Scientist: The target is a head-to-tail stopper, or possibly one domain of it, and the binder is a nanobody.
Target sequence: MERIDEDTVTFVKIGKGGRSDRGIPQAVEESSEDVEWCSFQPLGVHYHVTDVSLPDATDRCLAPPVPAAIECKAGDKLTFHGVSHLVLGVRDHWDKGKLQHLTVITKRWEQ
Starting nanobody: EVQLVESGGGLVQAGGSLRLSCVASGITLGDGYMAWYRQPPGNERDWVATIYGDRAKYADSVKGRFTVSRDNAKNTLYLQMNSLEPEDTATYYCWDADDLIWGQGTLVTVSS

Structure prediction before any mutation:
Amino acid sequence: MERIDEDTVTFVKIGKGGRSDRGIPQAVEESSEDVEWCSFQPLGVHYHVTDVSLPDATDRCLAPPVPAAIECKAGDKLTFHGVSHLVLGVRDHWDKGKLQHLTVITKRWEQ
Amino acid sequence: EVQLVESGGGLVQAGGSLRLSCVASGITLGDGYMAWYRQPPGNERDWVATIYGDRAKYADSVKGRFTVSRDNAKNTLYLQMNSLEPEDTATYYCWDADDLIWGQGTLVTVSS
């Protein structure tokens, strides 16, 4: 398996176990892990045309097939260079019967 | 059958050292992505170290104390743990990304 790049990206699992003072369900950070050798890239203008299901997407993260990336799902958070990103979706890439990497599609975490 | 088996855990006093081994059977380890994780009692599994080809990266909590290495002739991944602290107490697992498998774990207990 080839190394993707030199970015360190924090993968944060988000659960719904928290409650506000009014009892409304709230996102809760359950765990996090720094994943080495990622490539965190802005999506180019040409890319957004072909991904109509994710119109708000701004970035993608190519990650090695480590447990944190394999378990990553929509609603989780990535943190890179102090900036939070909402995970919109995850796609796996297989070549020659082996999982080569995961592509995590994100947008800036709105706050 | 394909499996990873960790060994080398045990009880050690703070400041001591251990070397963990992760031996593969049913597969041949290559230069792919392999990692060590640990699960402290009652807590989630934490990343410890990753090796990828001949390069390694480490969690901040173990940098300078732990060294991951690989010996493909022995089909084995190693974790050399020096200057152990009670906070290093955990079950240690190896992960092989090429085959998407975990080992069964080896317990390390560090006493003060």
């Amino acid at each position: 398996m080839e190394r993707i790049d030199e970015d360190t990206v924090t993968f944060v699992k988000i659960g719904k176990g928290g409650r506000s003072d009014r009892g409304i369900p709230q996102a809760v950070e359950e765990s996090s892990e720094d994943v080495e050798w990622c490539s965190f890239q802005p999506l180019g203008v040409h890319y957004h045309v072909t991904d109509v299901s994710l119109p708000d997407a701004t970035d993608r993260c190519l990650a090695p097939p480590v447990p944190a990336a394999i378990e990553c799902k929509a609603g989780d958070k990535l943190t890179f260079h102090g900036v939070s990103h909402l995970v919109l979706g995850v796609r796996d890439h297989w070549d020659k019967g082996k999982l080569q990497h995961l592509t995590v599609i994100t947008k800036r975490w709105e706050q | 059958e394909v499996q990873l088996v960790e060994s080398g855990g045990g009880l050690v006093q703070a400041g001591g050292s251990l070397r963990l081994s992760c031996v593969a059977s049913g597969i041949t380890l290559g230069d792919g992505y392999m990692a060590w994780y640990r699960q402290p009692p009652g807590n989630e599994r934490d990343w410890v170290a990753t090796i990828y080809g001949d390069r390694a990266k480490y969690a901040d909590s173990v940098k300078g104390r732990f060294t991951v290495s690989r010996d493909n002739a022995k089909n084995t991944l190693y974790l050399q743990m020096n200057s152990l602290e009670p906070e290093d107490t955990a079950t240690y697992y190896c992960w092989d990304a090429d085959d998407l498998i975990w080992g069964q774990g080896t317990l390390v207990t560090v006493s003060s």
Where does it sit?

Colleague: Across the target's N-terminus, the exposed W37 and nearby acidic residues, and a proline-rich stretch from P64 to P67. Numbering runs sequentially along each chain, with no antibody scheme. All structures and binding outcomes here come from computation rather than experiment. The best design so far is our reference.

Scientist: The first step pairs Y52P and R55G in the binder's CDR2. Does that qualify as an improvement?

Colleague: It doesn't; predicted binding goes down. Y52 hydrogen-bonds to the backbone of target M1, E2 and R3, while R55 forms a salt bridge with target E6. Neither new side chain can do those jobs, and the variant has no reliable pose.

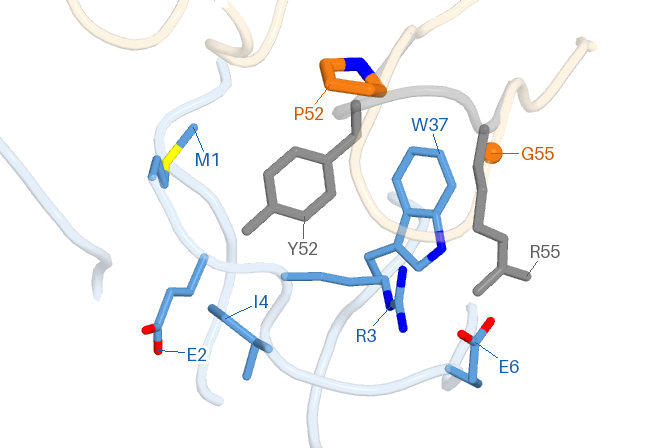
Y52P and R55G overlaid on the earlier pose near target R3, E6 and W37, with old side chains gray, new ones orange and target residues blue. These views use one predicted model apiece and draw its polar contacts as dashes; a bond that most other predictions lack is treated as absent in the text.

Scientist: What happens with Y52E and R55K?

Colleague: Predicted binding decreases, and the placement is uncertain. Lysine keeps the positive charge, but glutamate replaces a ring lying against target W37 and brings an acid near target E2. Either mutation could be responsible.

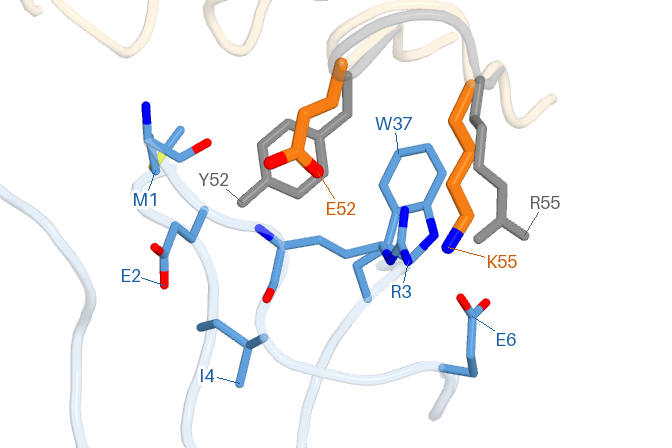
Y52E and R55K overlaid on the earlier pose near target E2, R3, E6 and W37.

Scientist: Is D98F, in CDR3, going to bind worse?

Colleague: Yes, it's predicted to, with no dependable pose. Binder D98 only grazes target M1 and K98, but a negative charge may suit that lysine better than a bulky ring does.

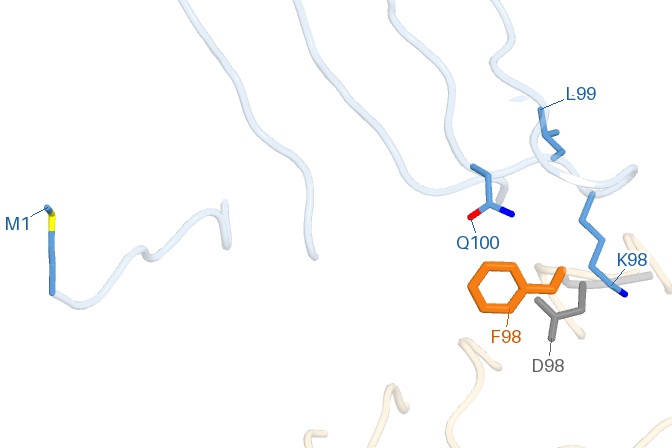
D98F beside target M1 and K98.

Scientist: Does L100R make the cut?

Colleague: It doesn't; modelled binding falls. Binder L100 rests against target L99, and a charged side chain plausibly spoils that hydrophobic pairing, though the variant's own contacts are uncertain.

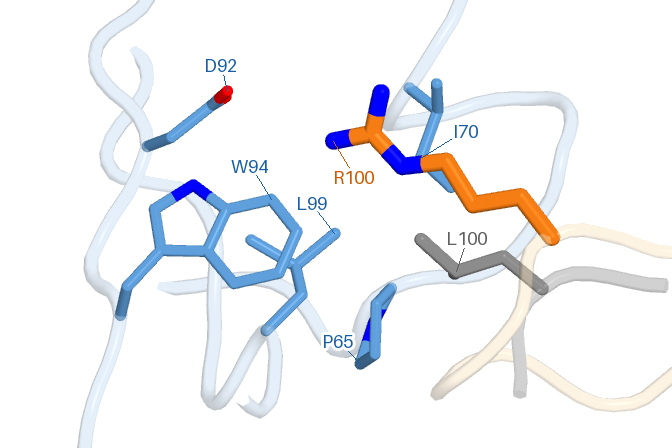
L100R near target W94 and L99.

Scientist: Suppose we introduce Y33F and Y52H together.

Colleague: Predicted binding increases. In CDR1, F33 keeps tyrosine's packing on target M1, W37 and P64, though not V66. H52 still lies against target W37 and hydrogen-bonds to R3 and the M1 backbone. Both positions stay aromatic while shedding a hydroxyl, but neither mutation can take sole credit. This becomes the reference.

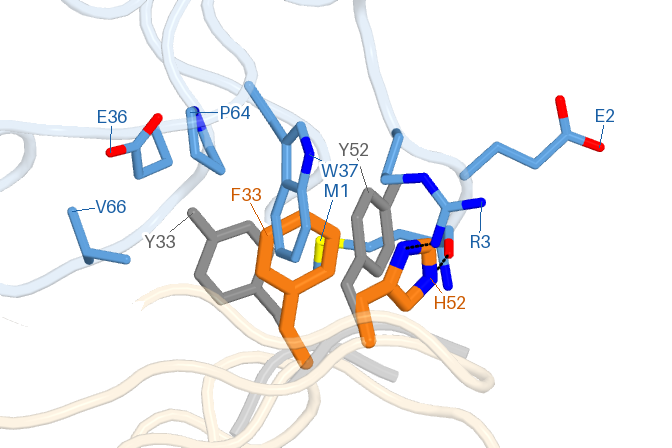
Y33F and Y52H among target M1, R3, W37 and P64.

Scientist: Will R55Y bind worse than that?

Colleague: Yes, far worse in the prediction, and no clear pose emerges. Binder R55 packs on target R3 and W37 and pairs with E6. Tyrosine can't form that salt bridge, which seems to outweigh any repulsion between the two arginines.

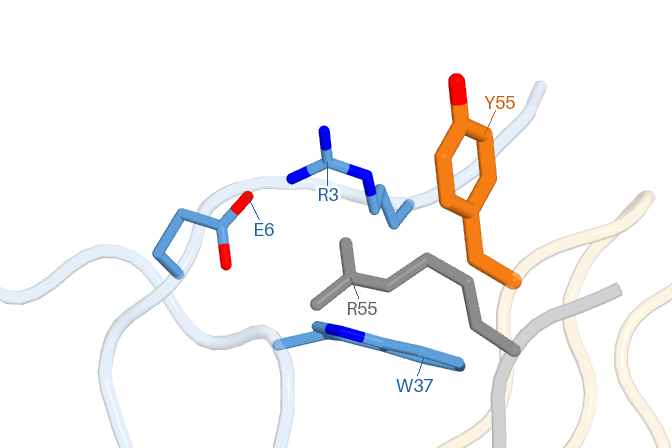
R55Y near target R3, E6 and W37.

Scientist: Does F33A count as a gain?

Colleague: It doesn't; computed binding drops sharply. The binder's ring spans target M1, W37 and P64, and a lone methyl group probably leaves a gap there.

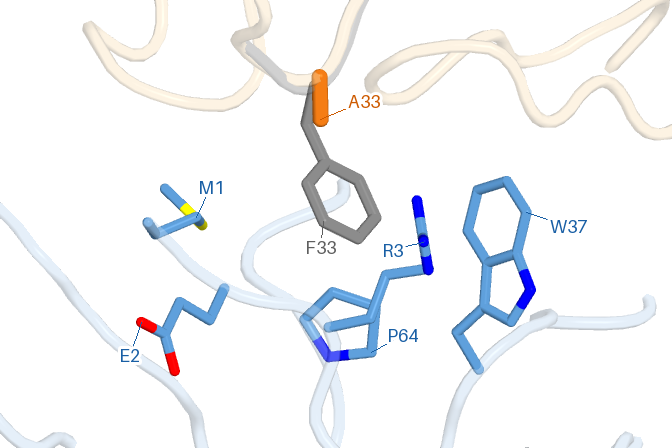
F33A overlaid on the earlier pose near target M1, W37 and P64.

Scientist: What do R55K and D98Y do together?

Colleague: Predicted binding decreases greatly, leaving no trustworthy pose. Lysine lacks arginine's flat, stackable end beside target W37, and tyrosine replaces an acid that now packs on target M1. Their effects can't be separated.

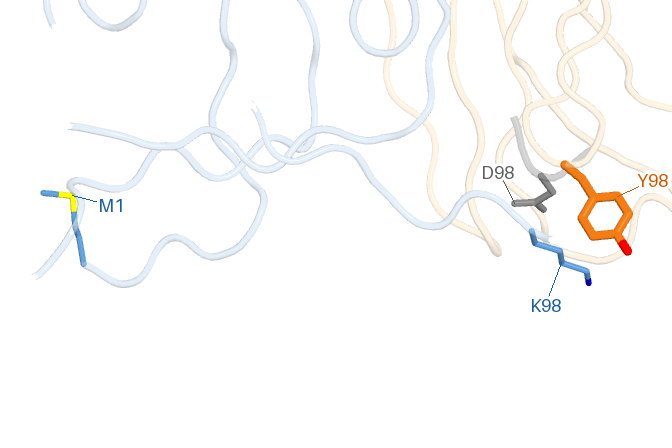
D98Y beside target M1 and K98.

Scientist: Is A56V, in CDR2, going to bind worse?

Colleague: No, it's predicted to bind better. Valine only brushes target W37, as alanine did, so local contacts don't explain the gain. Elsewhere, binder framework residue R45 acquires a salt bridge with target E71, perhaps through a small shift in pose. A56V joins the reference.

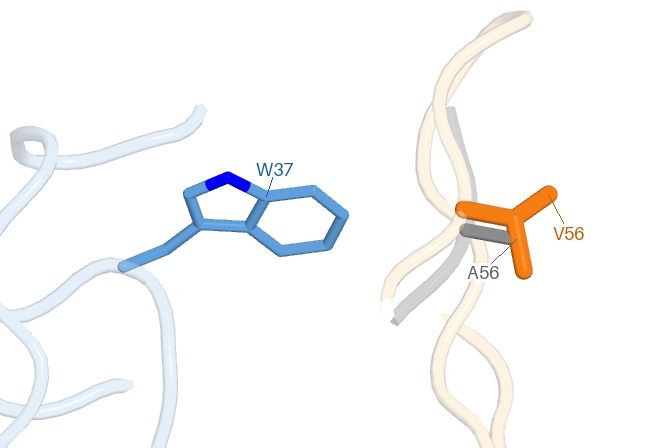
A56V near target W37.

Scientist: Does A97I, in CDR3, earn a place?

Colleague: It doesn't; predicted binding goes far down, with no settled pose. Binder A97 sits against target P65, where a larger, branched side chain may not fit.

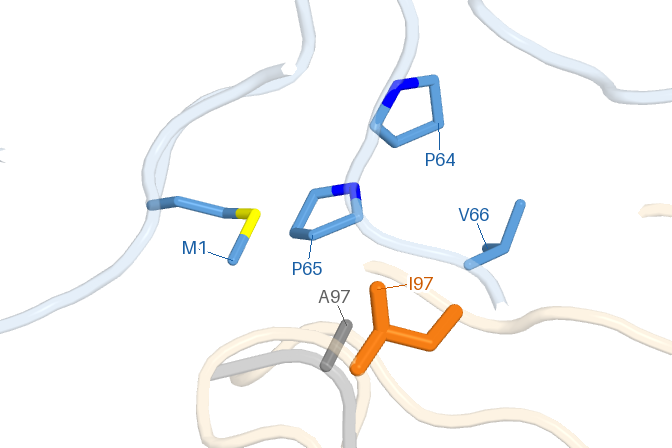
A97I overlaid on the earlier pose near target P64, P65 and V66.

Scientist: What happens if we combine F33W and K57E?

Colleague: Modelled binding decreases steeply. Binder F33, which in this reference also reaches target V66, gives way to a larger ring that might crowd the site. Binder K57 lies against target E36 and W37, so glutamate would put acid beside acid. Either could explain why the pose becomes unreliable.

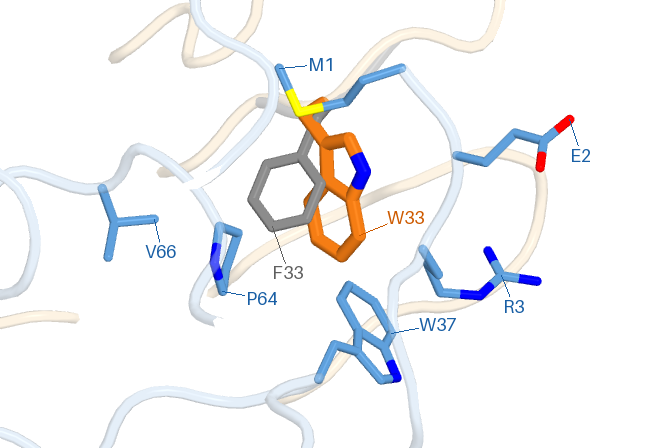
F33W overlaid on the earlier pose near target M1, W37, P64 and V66.

Scientist: Will F33Q with A97L bind worse?

Colleague: Yes, much worse by prediction, and the docking is unresolved. Glutamine brings a polar group to the target's hydrophobic W37 and P64 patch, while leucine adds bulk against P65. Both are plausible causes.

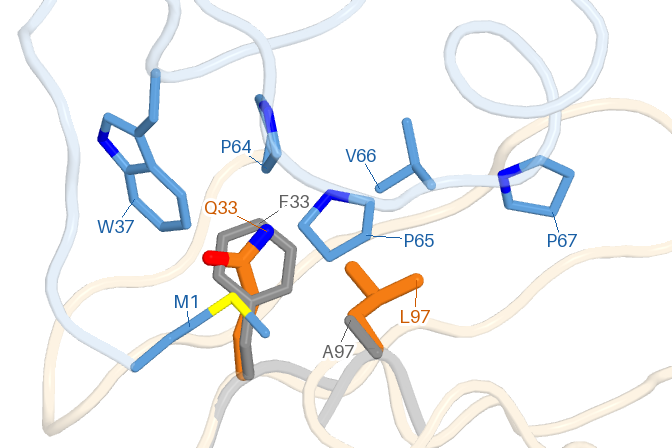
F33Q and A97L overlaid on the earlier pose near target W37, P64 and P65.

Scientist: Does H52G qualify?

Colleague: It doesn't; expected binding falls a long way. Glycine removes the ring that packs on target E2, R3 and W37, along with its hydrogen bonding, and may loosen CDR2 as well. No convincing pose remains.

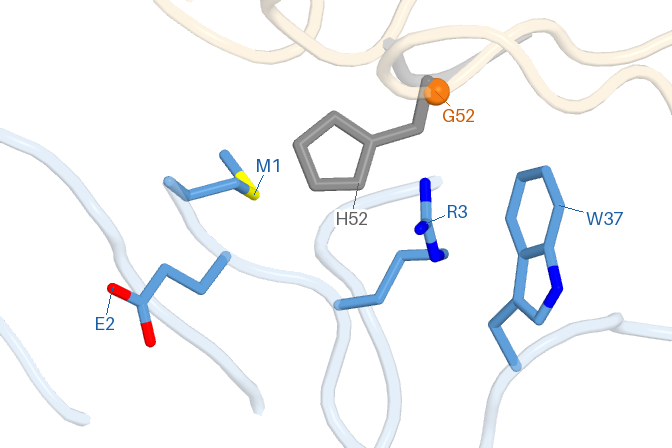
H52G overlaid on the earlier pose near target M1, E2, R3 and W37.

Scientist: What does F33H do to binding?

Colleague: It decreases heavily in the model, and the pose is in doubt. Histidine is aromatic, but smaller and more polar than phenylalanine. Target W37, P64 and V66 apparently want a broader hydrophobic face.

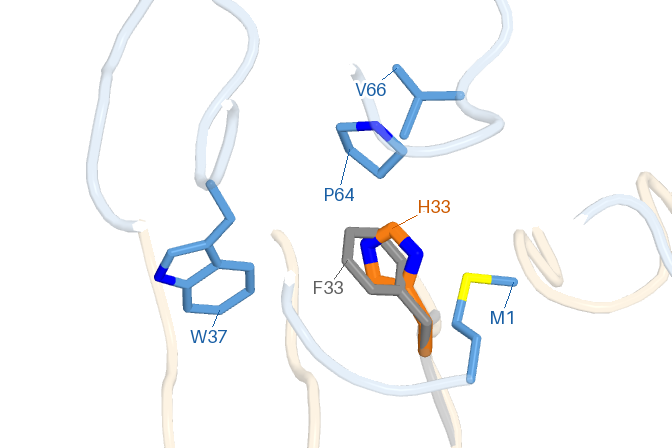
F33H overlaid on the earlier pose near target W37, P64 and V66.

Scientist: Is F33V with R55Y going to bind worse?

Colleague: Yes, the prediction is far worse, without a credible pose. Valine lacks the ring's reach across target W37 and P64, and tyrosine gives up the salt bridge to E6. R55Y is already damaging alone, so this says little about valine.

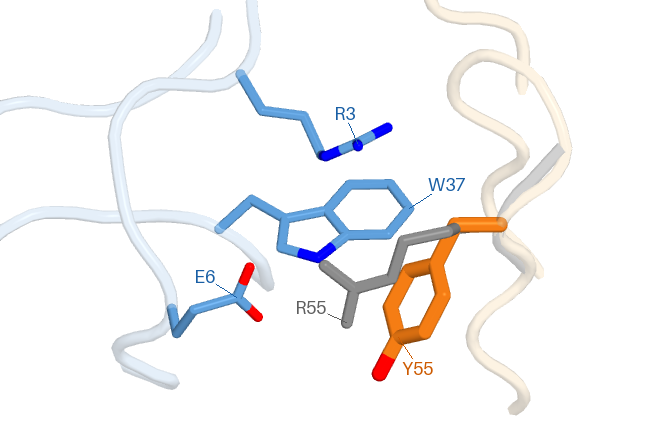
R55Y overlaid on the earlier pose near target R3, E6 and W37.

Scientist: Does R55P improve matters?

Colleague: It doesn't; predicted binding plunges. Proline has neither the charge for target E6 nor arginine's length to lie along W37, and it may also distort the loop.

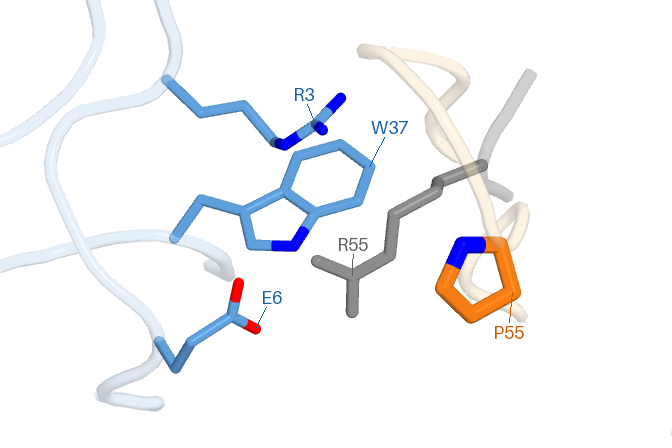
R55P overlaid on the earlier pose near target R3, E6 and W37.

Scientist: Suppose we introduce I51G in CDR2.

Colleague: Computed binding decreases drastically, and the placement is unclear. Binder I51 hardly meets target W37, so direct contacts don't account for it. The isoleucine probably supports the loop from within.

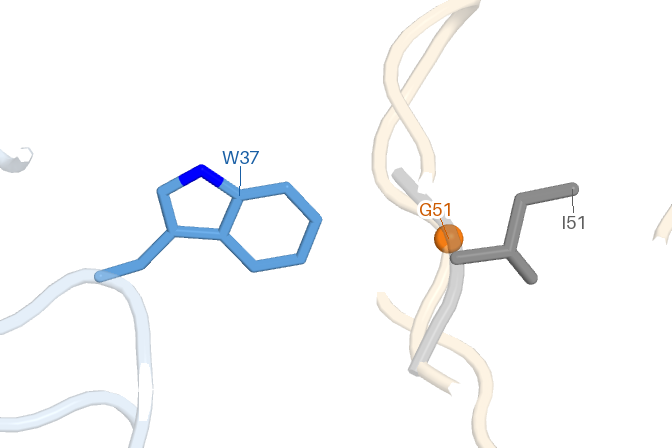
I51G near target W37.

Scientist: Will A97S bind worse?

Colleague: No, better, according to the prediction. Serine keeps alanine's contact with target P65, consistent with room for only a small side chain. Binder F33 exchanges target V66 for P65, R45 gains a salt bridge with target E33, and K57 gains one with target E6. Binder H52 loses its hydrogen bond to the target's M1 backbone and its packing on E2. The benefit may come from this wider resettling, and A97S is carried forward.

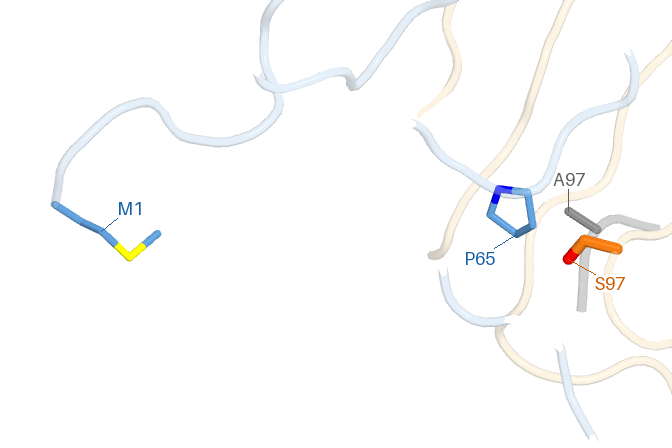
A97S near target M1 and P65.

Scientist: Which design is best overall?

Colleague: The one carrying Y33F, Y52H, A56V and A97S. It is predicted to bind far better than the start, with a confidently modelled interface.
Final nanobody: EVQLVESGGGLVQAGGSLRLSCVASGITLGDGFMAWYRQPPGNERDWVATIHGDRVKYADSVKGRFTVSRDNAKNTLYLQMNSLEPEDTATYYCWDSDDLIWGQGTLVTVSS

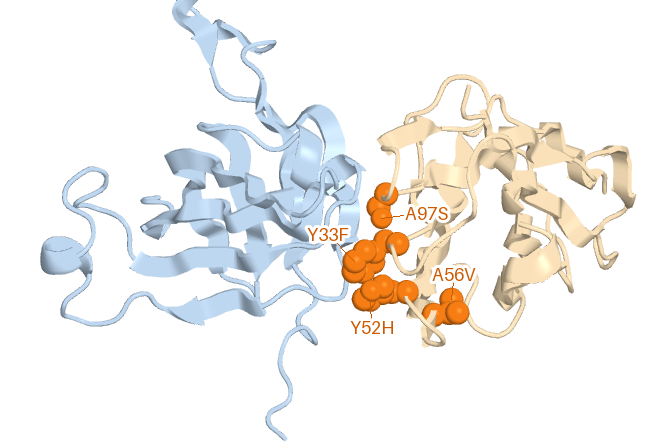
The final complex, with the target pale blue, the binder pale orange and side chains that differ from the start as orange spheres.

Scientist: So what does this target want from a binder?

Colleague: The predictions favor surrounding target W37 with binder F33, T50, H52, R55 and K57. Position 33 suits a hydrophobic six-membered ring, and 52 does well with histidine alongside it. The target's prolines take a small residue at binder 97, with W95 and W102 against P67. Binder L100 supplies a hydrophobic partner for target L99.

Around that, they favor complementary charges: binder R55 and K57 for target E6, R45 for target E33 and E71, and D98 for target K98. Binder Y37 and W47 also meet target E33, though they, like R45, T50, W95 and W102, are never varied here. Within CDR2, keep isoleucine at 51 and valine at 56, despite their slight contact with the target.

The predictions argue against shrinking or adding ring polarity at 33, glycine at 51 or 52, replacing R55, bulk at 97, an aromatic at 98 and arginine at 100.